A binder for this GntR family transcriptional regulator from Pseudomonadota faces a chemically mixed site. A helix exposes hydrophobic side chains, while charged residues and loops with open backbone groups lie alongside. The problem is to cover the nonpolar surface without leaving polar groups buried and unpaired.

Target sequence: MKPDTALFAIHDVSDFPIVRFRPETAVTGYAPLWENDMDALLRHGVPFVMLFEAERSDEAHVDRKRRGLWLKHNKMALAAICRGLVSVEADAQERARLQAMAAGAMKAFGIVQEVAATREEADALMVWLLGSGRMARPRAAAE

Starting binder sequence: MDEIERLLERLANAPPDEQFDIFLEFIRRTVDRIYRLEERRERFAEAARRAGGRRRRRLEALVAELEAAIRRLWRIAIRALRFIRELNRQQ

The predicted pose of the binder on its target:
């Protein structure tokens, strides 16, 4: 069952179980709205994967700090239903940067993060994550 | 093709609150099947790298068969994901 779209200000849930972060909504001061979205996903209680398809703008320090505190406080609850985060980035240099950040986020918050070069690769990774597959990255079905 | 058609029929006939459980179980089983085939493919590929002549060619043929089966399972899983998203958009 899809979450009620009207409850979400930062994320697009119309393609649930894919929850897409909308970077255009993440202006300075957005963290409280982001928290409301995340709380709604926890209340909904159905497994999902989060997708980042567009380049994220720089995040204000106050929002990063607040989101970090929420993630720390809700680590176990989120791990129960969020199967992971997948970012799509075509540029190899940016993929490497995102992959380096993902290692830190995994250590800090226990959230699996994957980086794909294309949306097709991201779809395969999201299927893998939804299937409760092992952490090893699957071979992509690029054909 | 009967597996994906049976899944789609089950999803279309299920109450909305059961559709996601049915979908997730199908994806879980399919991903597990992919994982098992990938493990077998890697074992045959490793054996092929150590073999020569006719034995190597036979092992490489087995690897190709497994790769084709794996690709088919990925296509089925992706179709299932697309279908559940479309079904949810219509509700």
């Amino acid at each position: 069952m899809k979450p009620d779209t009207a409850l979400f200000a930062i994320h697009d849930v119309s393609d649930f179980p894919i929850v897409r972060f909308r970077p255009e909504t993440a202006v300075t001061g957005y963290a409280p709205l982001w928290e409301n979205d995340m709380d709604a996903l926890l209340r909904h209680g159905v497994p999902f994967v989060m997708l980042f398809e567009a380049e994220r703008s720089d995040e204000a320090h106050v929002d990063r700090k607040r989101r970090g505190l929420w993630l720390k406080h809700n680590k176990m609850a989120l791990a129960a239903i969020c199967r992971g985060l997948v970012s799509v980035e075509a540029d190899a240099q940016e993929r490497a940067r995102l992959q380096a950040m993902a290692a830190g986020a995994m250590k800090a918050f226990g959230i699996v993060q994957e980086v794909a070069a294309t949306r097709e690769e991201a779809d395969a990774l999201m299927v893998w994550l939804l299937g409760s597959g092992r952490m090893a990255r699957p071979r992509a079905a690029a054909e | 093709m009967d597996e994906i058609e049976r899944l789609l029929e089950r999803l279309a006939n299920a109450p909305p609150d059961e559709q996601f459980d049915i979908f997730l179980e199908f994806i879980r089983r399919t991903v597990d099947r992919i994982y098992r085939l990938e493990e077998r493919r890697e074992r045959f590929a490793e054996a092929a790298r150590r073999a020569g002549g006719r034995r190597r060619r036979r092992l490489e043929a087995l690897v190709a068969e497994l790769e084709a089966a794996i690709r088919r399972l990925w296509r089925i899983a992706i179709r299932a994901l697309r279908f559940i998203r479309e079904l949810n958009r219509q509700q």

The 91-residue minibinder meets the target through its second and third helices. All structures and outcomes here come from computational prediction, and none has been measured. Each step mutates the parent, meaning the best binder design so far, which is replaced only when a variant ranks better.

## Step 1: Positions 74 and 85

Mutating tryptophan 74 to tyrosine and arginine 85 to tyrosine ranks far worse than the parent. Trp74 lies against target Ala124, Val127, Trp128, Pro138 and Ala141, and Arg85 forms a salt bridge with target Asp15. The variant cannot be placed reliably; the smaller ring, the lost charge or both may be responsible.

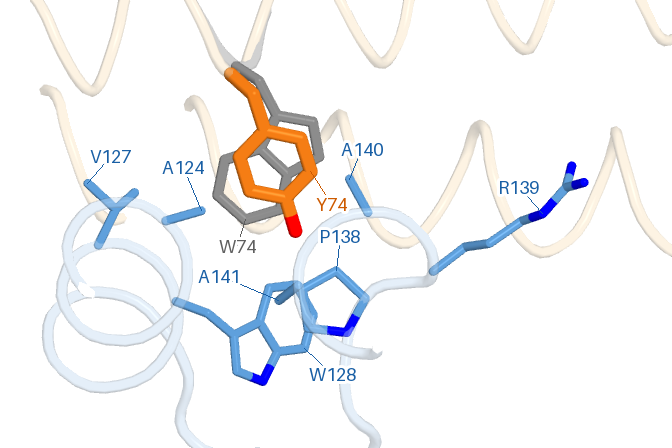
Tryptophan 74 to tyrosine near target Val127, Trp128 and Pro138, with the old side chain gray, the new one orange and target residues blue. Only one of the repeated predictions is pictured each time, with dashes for its possible hydrogen bonds; only those that persist from model to model count as bonds in the text.

## Step 2: Positions 20, 81, 82 and 88

Together, phenylalanine 20 to tyrosine, leucine 81 to isoleucine, arginine 82 to methionine and asparagine 88 to tyrosine are predicted to be very damaging. In the parent, Phe20 contacts target Phe16, Pro17 and Val46, while Asn88 hydrogen-bonds to the Phe16 backbone. The tyrosines may crowd this loop, although no dependable model of the complex emerges.

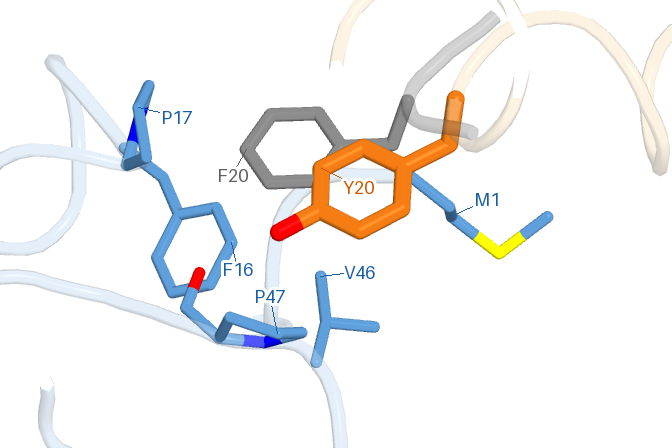
Phenylalanine 20 to tyrosine, overlaid on the parent's pose near target Phe16, Pro17 and Val46.

## Step 3: Positions 20, 77, 78 and 81

A variant with phenylalanine 20 to arginine, alanine 77 to arginine, isoleucine 78 to arginine and leucine 81 to glutamate severely underperforms in silico. The parent's Ile78, Leu81 and, marginally, Ala77 meet target Val127. Burying charges against this nonpolar surface is probably costly, consistent with the variant's uncertain placement.

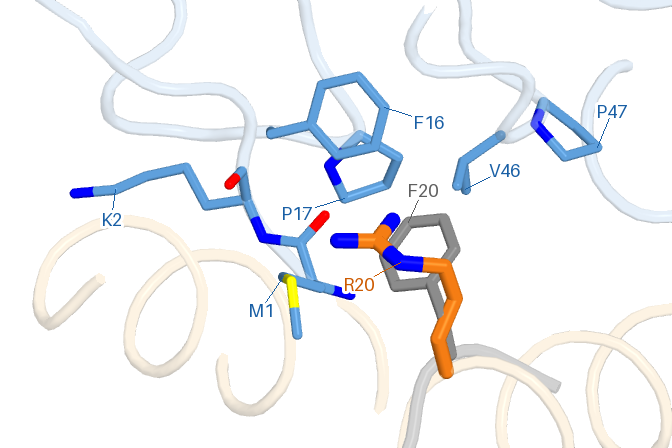
Phenylalanine 20 to arginine, overlaid on the parent's pose near target Phe16, Pro17 and Val46.

## Step 4: Position 78

Changing isoleucine 78 to valine ranks worse. Ile78 rests against target Asp123 and Val127, whereas valine, one carbon smaller, only grazes these residues and Ala124. The position appears to need the longer reach.

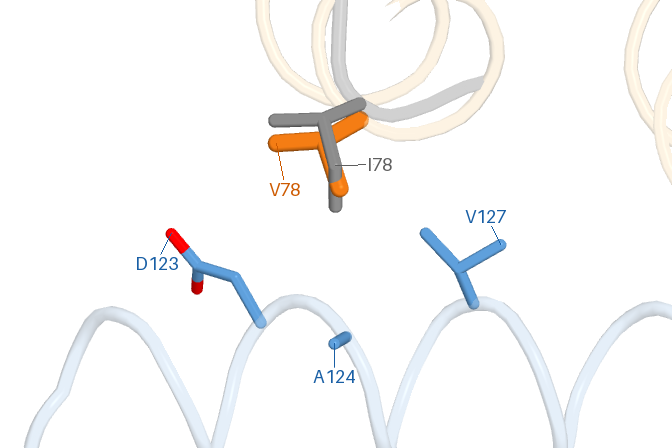
Isoleucine 78 to valine beside target Asp123, Ala124 and Val127.

## Step 5: Positions 38 and 78

Pairing glutamate 38 to glutamine with isoleucine 78 to valine is expected to give a much weaker binder. No binding mode is clear. Since valine alone costs less, neutralizing Glu38 probably adds harm, perhaps by removing an attraction to target Arg139, which it contacts in the parent.

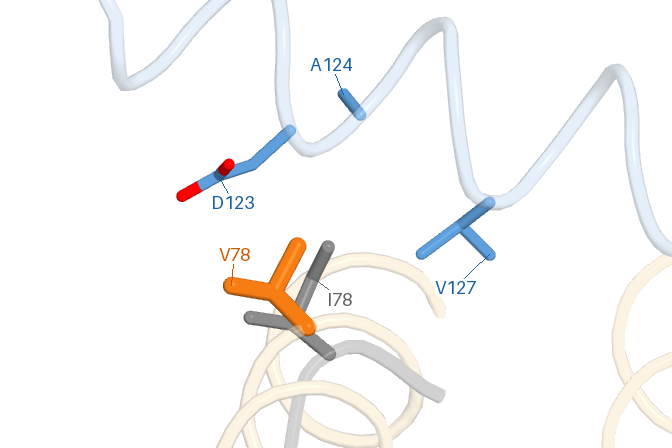
Isoleucine 78 to valine facing target Asp123, Ala124 and Val127.

## Step 6: Positions 20, 74, 81 and 85

The combination of phenylalanine 20 to methionine, tryptophan 74 to phenylalanine, leucine 81 to valine and arginine 85 to aspartate ranks far worse. Hydrophobic side chains shrink, and the salt-bridge partner of target Asp15 turns negative. With the complex unresolved, no single mutation can be blamed.

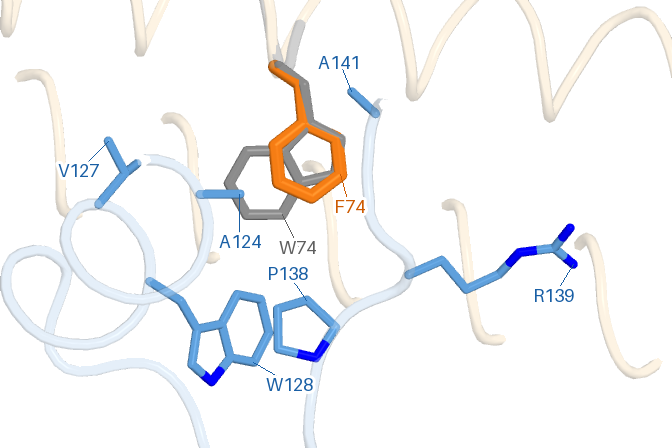
Tryptophan 74 to phenylalanine, overlaid on the parent's pose near target Val127, Trp128 and Pro138.

## Step 7: Position 31

On its own, valine 31 to alanine is predicted to be highly harmful. Val31 fits against target Val127, Trp128 and Gly131, and the alanine variant finds no convincing placement. Removing two methyl groups likely leaves a gap in the middle of the hydrophobic interface.

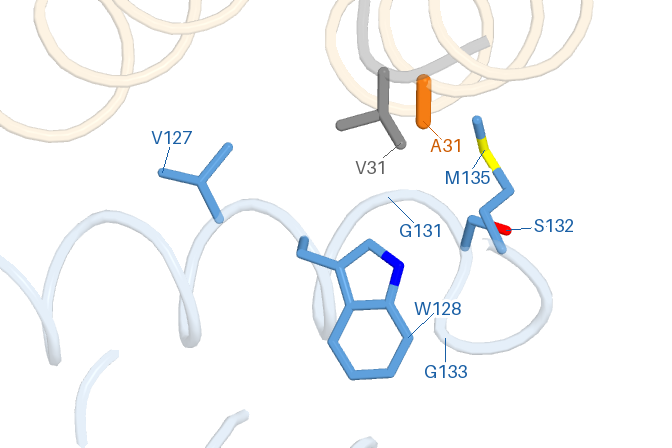
Valine 31 to alanine beside target Val127, Trp128 and Gly131.

## Step 8: Positions 20 and 38

With phenylalanine 20 to tryptophan and glutamate 38 to glutamine, the design ranks far worse. The larger ring may not fit beside target Phe16, Pro17 and Val46, but the bound geometry is uncertain, and Gln38 is already suspect from step 5.

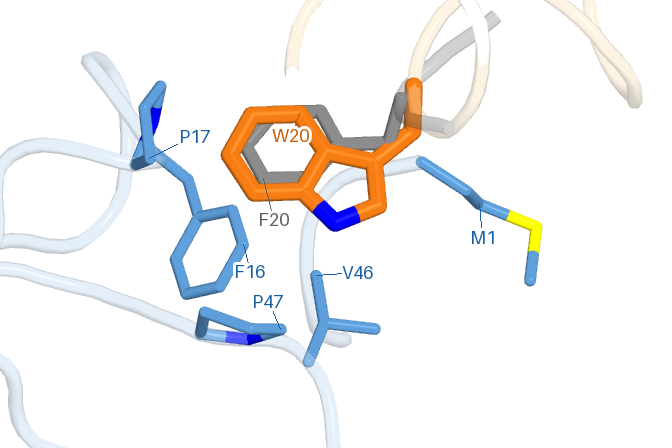
Phenylalanine 20 to tryptophan beside target Phe16, Pro17 and Val46.

## Step 9: Positions 17, 28, 88 and 89

Aspartate 17 to glutamate, arginine 28 to proline, asparagine 88 to arginine and arginine 89 to methionine jointly underperform in silico by a wide margin. No trustworthy complex results. Proline may disrupt the binder's second helix, and Arg88 would bring positive charge to where Asn88 meets target Lys2.

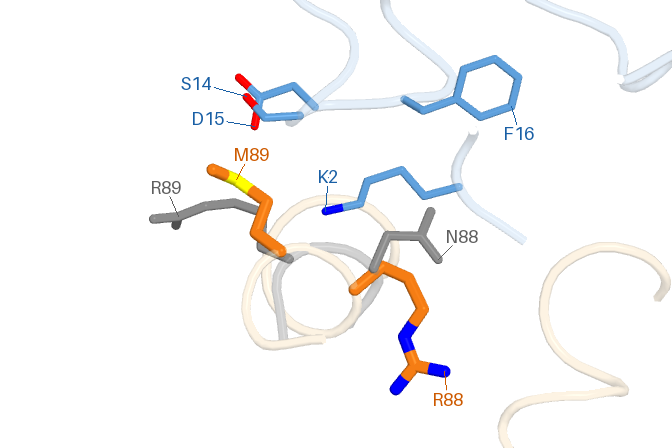
Asparagine 88 to arginine and arginine 89 to methionine, overlaid on the parent's pose near target Lys2, Ser14, Asp15 and Phe16.

## Step 10: Position 23

Mutating phenylalanine 23 to leucine is expected to yield a weaker binder. Phe23 lightly brushes target Pro17 and Leu130, while leucine makes no consistent contact. Elsewhere, binder Arg82 gains a salt bridge to target Asp123, and binder Arg85 loses contact with target Ile18. The ring seems to matter more than its light touch suggests.

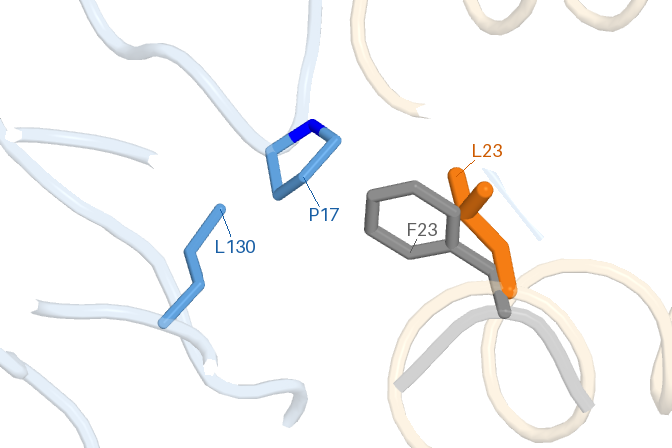
Phenylalanine 23 to leucine near target Pro17 and Leu130.

## Step 11: Position 23

Changing phenylalanine 23 to histidine ranks far worse. The binder no longer settles reliably on the target. Histidine keeps a ring yet fares worse than leucine, suggesting that the space near target Pro17 and Leu130 calls for hydrophobicity.

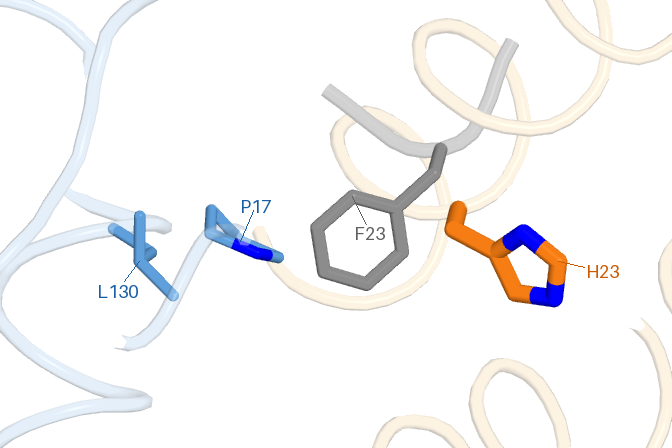
Phenylalanine 23 to histidine near target Pro17 and Leu130.

## Step 12: Position 20

Changing phenylalanine 20 to histidine ranks better, and this variant becomes the parent. Where Phe20 lies against target Phe16, Pro17 and Val46, His20 contacts target Met1, Lys2 and Phe16 and hydrogen-bonds to the Met1 and Phe16 backbones. A compact polar ring plausibly suits these exposed peptide groups. Binder Phe23 also closes onto target Pro17 and binder Val31 reaches target Ser132, although Arg85 leaves target Ile18.

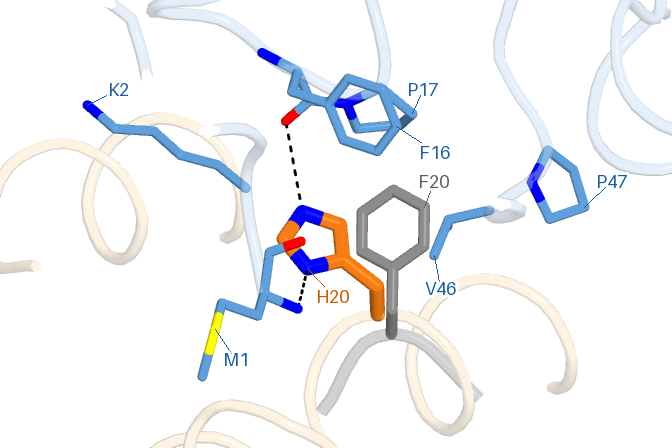
Phenylalanine 20 to histidine among target Met1, Lys2, Phe16 and Pro17.

## Step 13: Positions 71 and 81

Arginine 71 to leucine with leucine 81 to isoleucine is predicted to be harmful. Leu81 spans target Ile18 and Val127, but isoleucine, branched nearer the backbone, keeps only Val127. That loss may outweigh new contacts from binder Leu71 to target Glu143 and from binder Ala77 to target Val127.

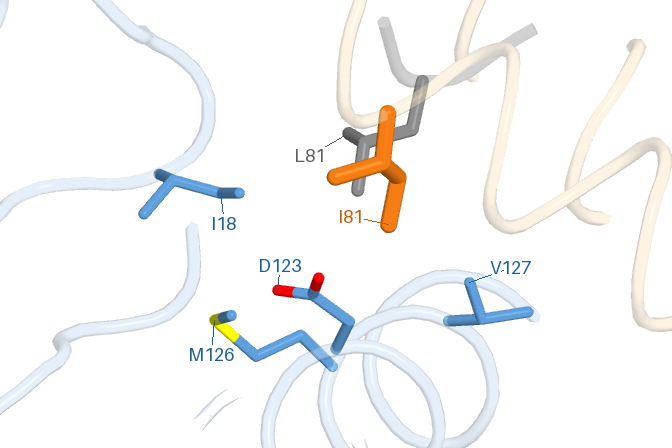
Leucine 81 to isoleucine near target Ile18 and Val127.

## Step 14: Positions 35 and 81

Introducing tyrosine 35 to aspartate and leucine 81 to aspartate is expected to make a far weaker binder. Short carboxylates replace side chains that cover target Trp128, Ile18 and Val127. The cost of burying them could explain the poorly defined complex, though neither is tested alone.

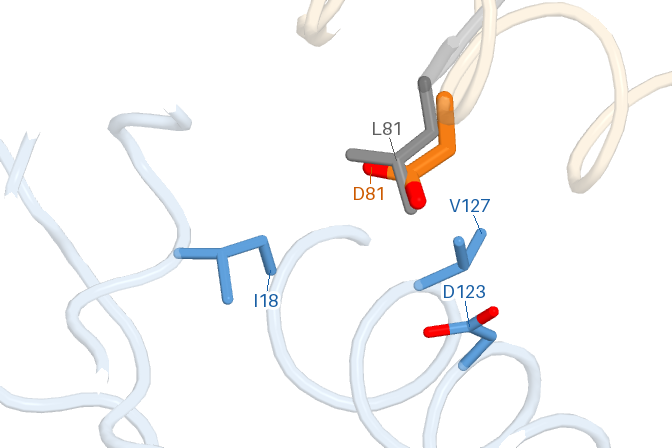
Leucine 81 to aspartate near target Ile18, Asp123 and Val127.

## Step 15: Positions 16 and 81

The design carrying proline 16 to leucine and leucine 81 to tyrosine greatly underperforms in silico. In the parent, Pro16 shares a backbone hydrogen bond with target Met1. Leucine may alter that geometry, or tyrosine may overfill the space by target Ile18 and Val127; the model is too uncertain to distinguish these.

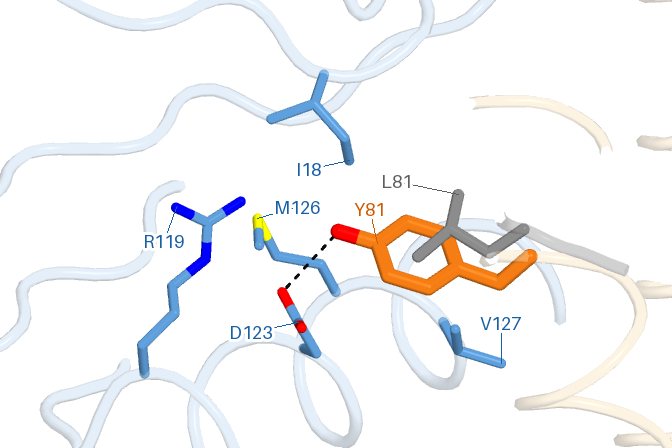
Leucine 81 to tyrosine near target Ile18, Met126 and Val127.

## Step 16: Positions 17, 20, 23 and 71

Combining aspartate 17 to lysine, histidine 20 to aspartate, phenylalanine 23 to leucine and arginine 71 to glutamine is predicted to be severely damaging. No credible bound arrangement remains. Leu23 is unfavorable alone in step 10, and losing the His20 hydrogen bonds to target Met1 and Phe16 may compound the cost.

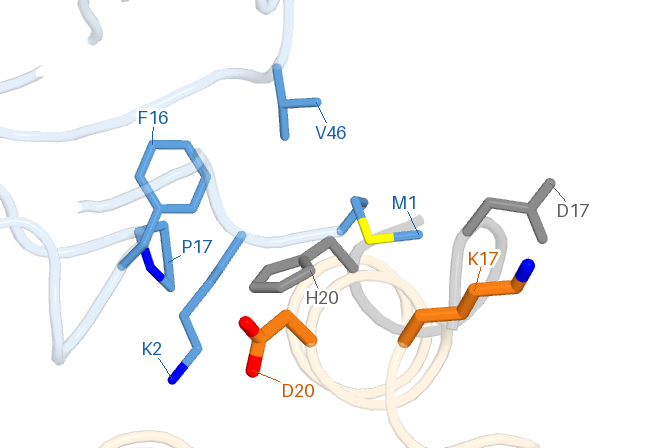
Histidine 20 to aspartate and aspartate 17 to lysine near target Met1, Lys2 and Phe16.

## Step 17: Position 24

The mutation leucine 24 to methionine ranks worse. Leu24 bridges target Pro47 and Leu130, whereas methionine retains only Leu130. Although binder Ile78 gains contact with target Ala124, branched leucine apparently fills this space better than a flexible, linear chain.

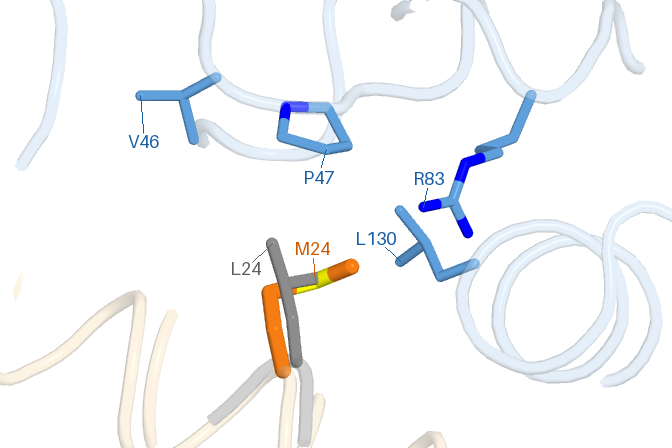
Leucine 24 to methionine near target Pro47 and Leu130.

## Step 18: Positions 35 and 88

Together, tyrosine 35 to glutamate and asparagine 88 to serine are predicted to be highly advantageous, and both are carried forward. Glu35 keeps the contact with target Trp128 and adds a hydrogen bond to target Ser132. Ser88 preserves the bond to the target's Phe16 backbone, and its own backbone bonds to target Lys2.

Nearby, binder Arg89 gains a backbone hydrogen bond with target Ser14 and a salt bridge with target Asp15, while Arg85 regains target Ile18. The smaller serine may let the helix end approach more closely, but the two mutations' effects cannot be separated.

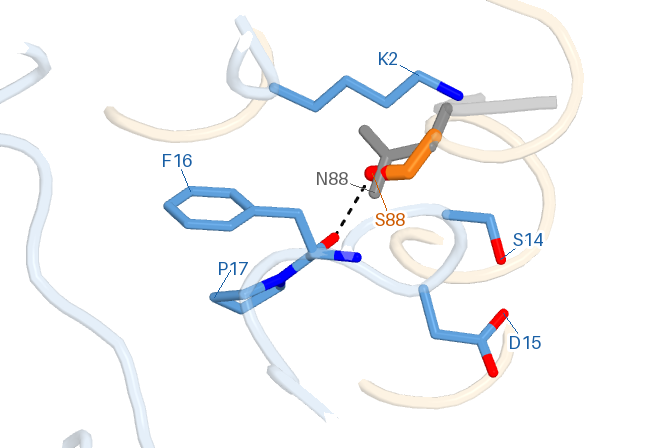
Asparagine 88 to serine near target Lys2, Ser14, Asp15 and Phe16.

## Step 19: Positions 29, 51, 59 and 74

A variant with arginine 29 to glycine, alanine 51 to serine, leucine 59 to alanine and tryptophan 74 to phenylalanine outperforms the parent in silico and replaces it. Only position 74 consistently touches the target. The parent's Trp74 meets target Ala124, Val127 and Trp128; Phe74 also reaches Pro138 and Ala141, as tryptophan does in the starting design.

Binder Ile34 gains target Trp128 and Pro138, and Glu35 bonds to the target's Arg134 backbone, while binder Asp17, His20 and Val31 lose target Met1, Lys2 and Val127, respectively. The smaller ring may permit this rearrangement, though the other mutations could contribute indirectly.

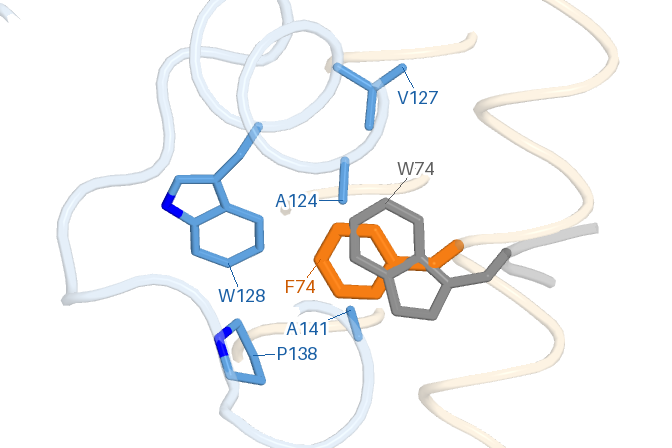
Tryptophan 74 to phenylalanine among target Ala124, Val127, Trp128, Pro138 and Ala141.

## What the predictions favor

The step 19 design is the best overall and ranks far better than the start. It carries His20, Gly29, Glu35, Ser51, Ala59, Phe74 and Ser88, and its interface is predicted with confidence.

Final binder sequence: MDEIERLLERLANAPPDEQHDIFLEFIRGTVDRIERLEERRERFAEAARRSGGRRRRRAEALVAELEAAIRRLFRIAIRALRFIRELSRQQ

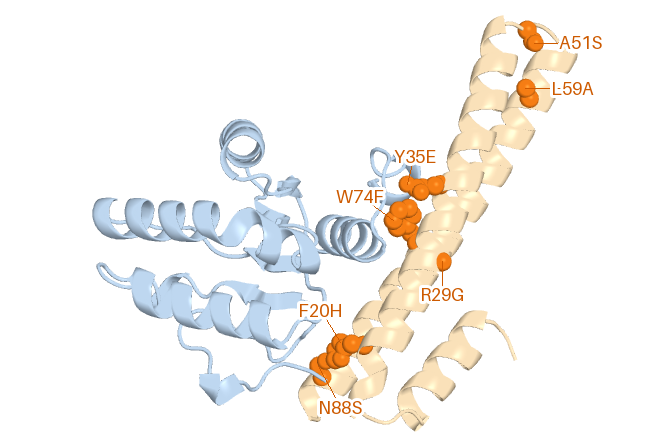
The final complex, with the target pale blue, the binder pale orange and side chains that differ from the start as orange spheres.

The predictions favor closely fitted hydrophobic side chains over target Val127, Trp128 and Leu130 and their neighbors. Single mutations support the binder's Phe23, Leu24, Val31 and Ile78. Leucine at 81 and phenylalanine at 74 are also favored, on evidence from combined mutations only.

At the edges, the models prefer polar groups with partners. Binder His20 and Ser88 bond to the target backbone around Phe16, binder Arg89 pairs with target Asp15, and binder Asp32 and Glu35 form salt bridges with target Arg134.

The changes to avoid are shortening Val31 or Ile78, giving up the branching of Leu24, and making position 23 smaller or polar. Less certainly, the predictions also disfavor charges within the hydrophobic patch, neutralizing Glu38 and proline in mid-helix.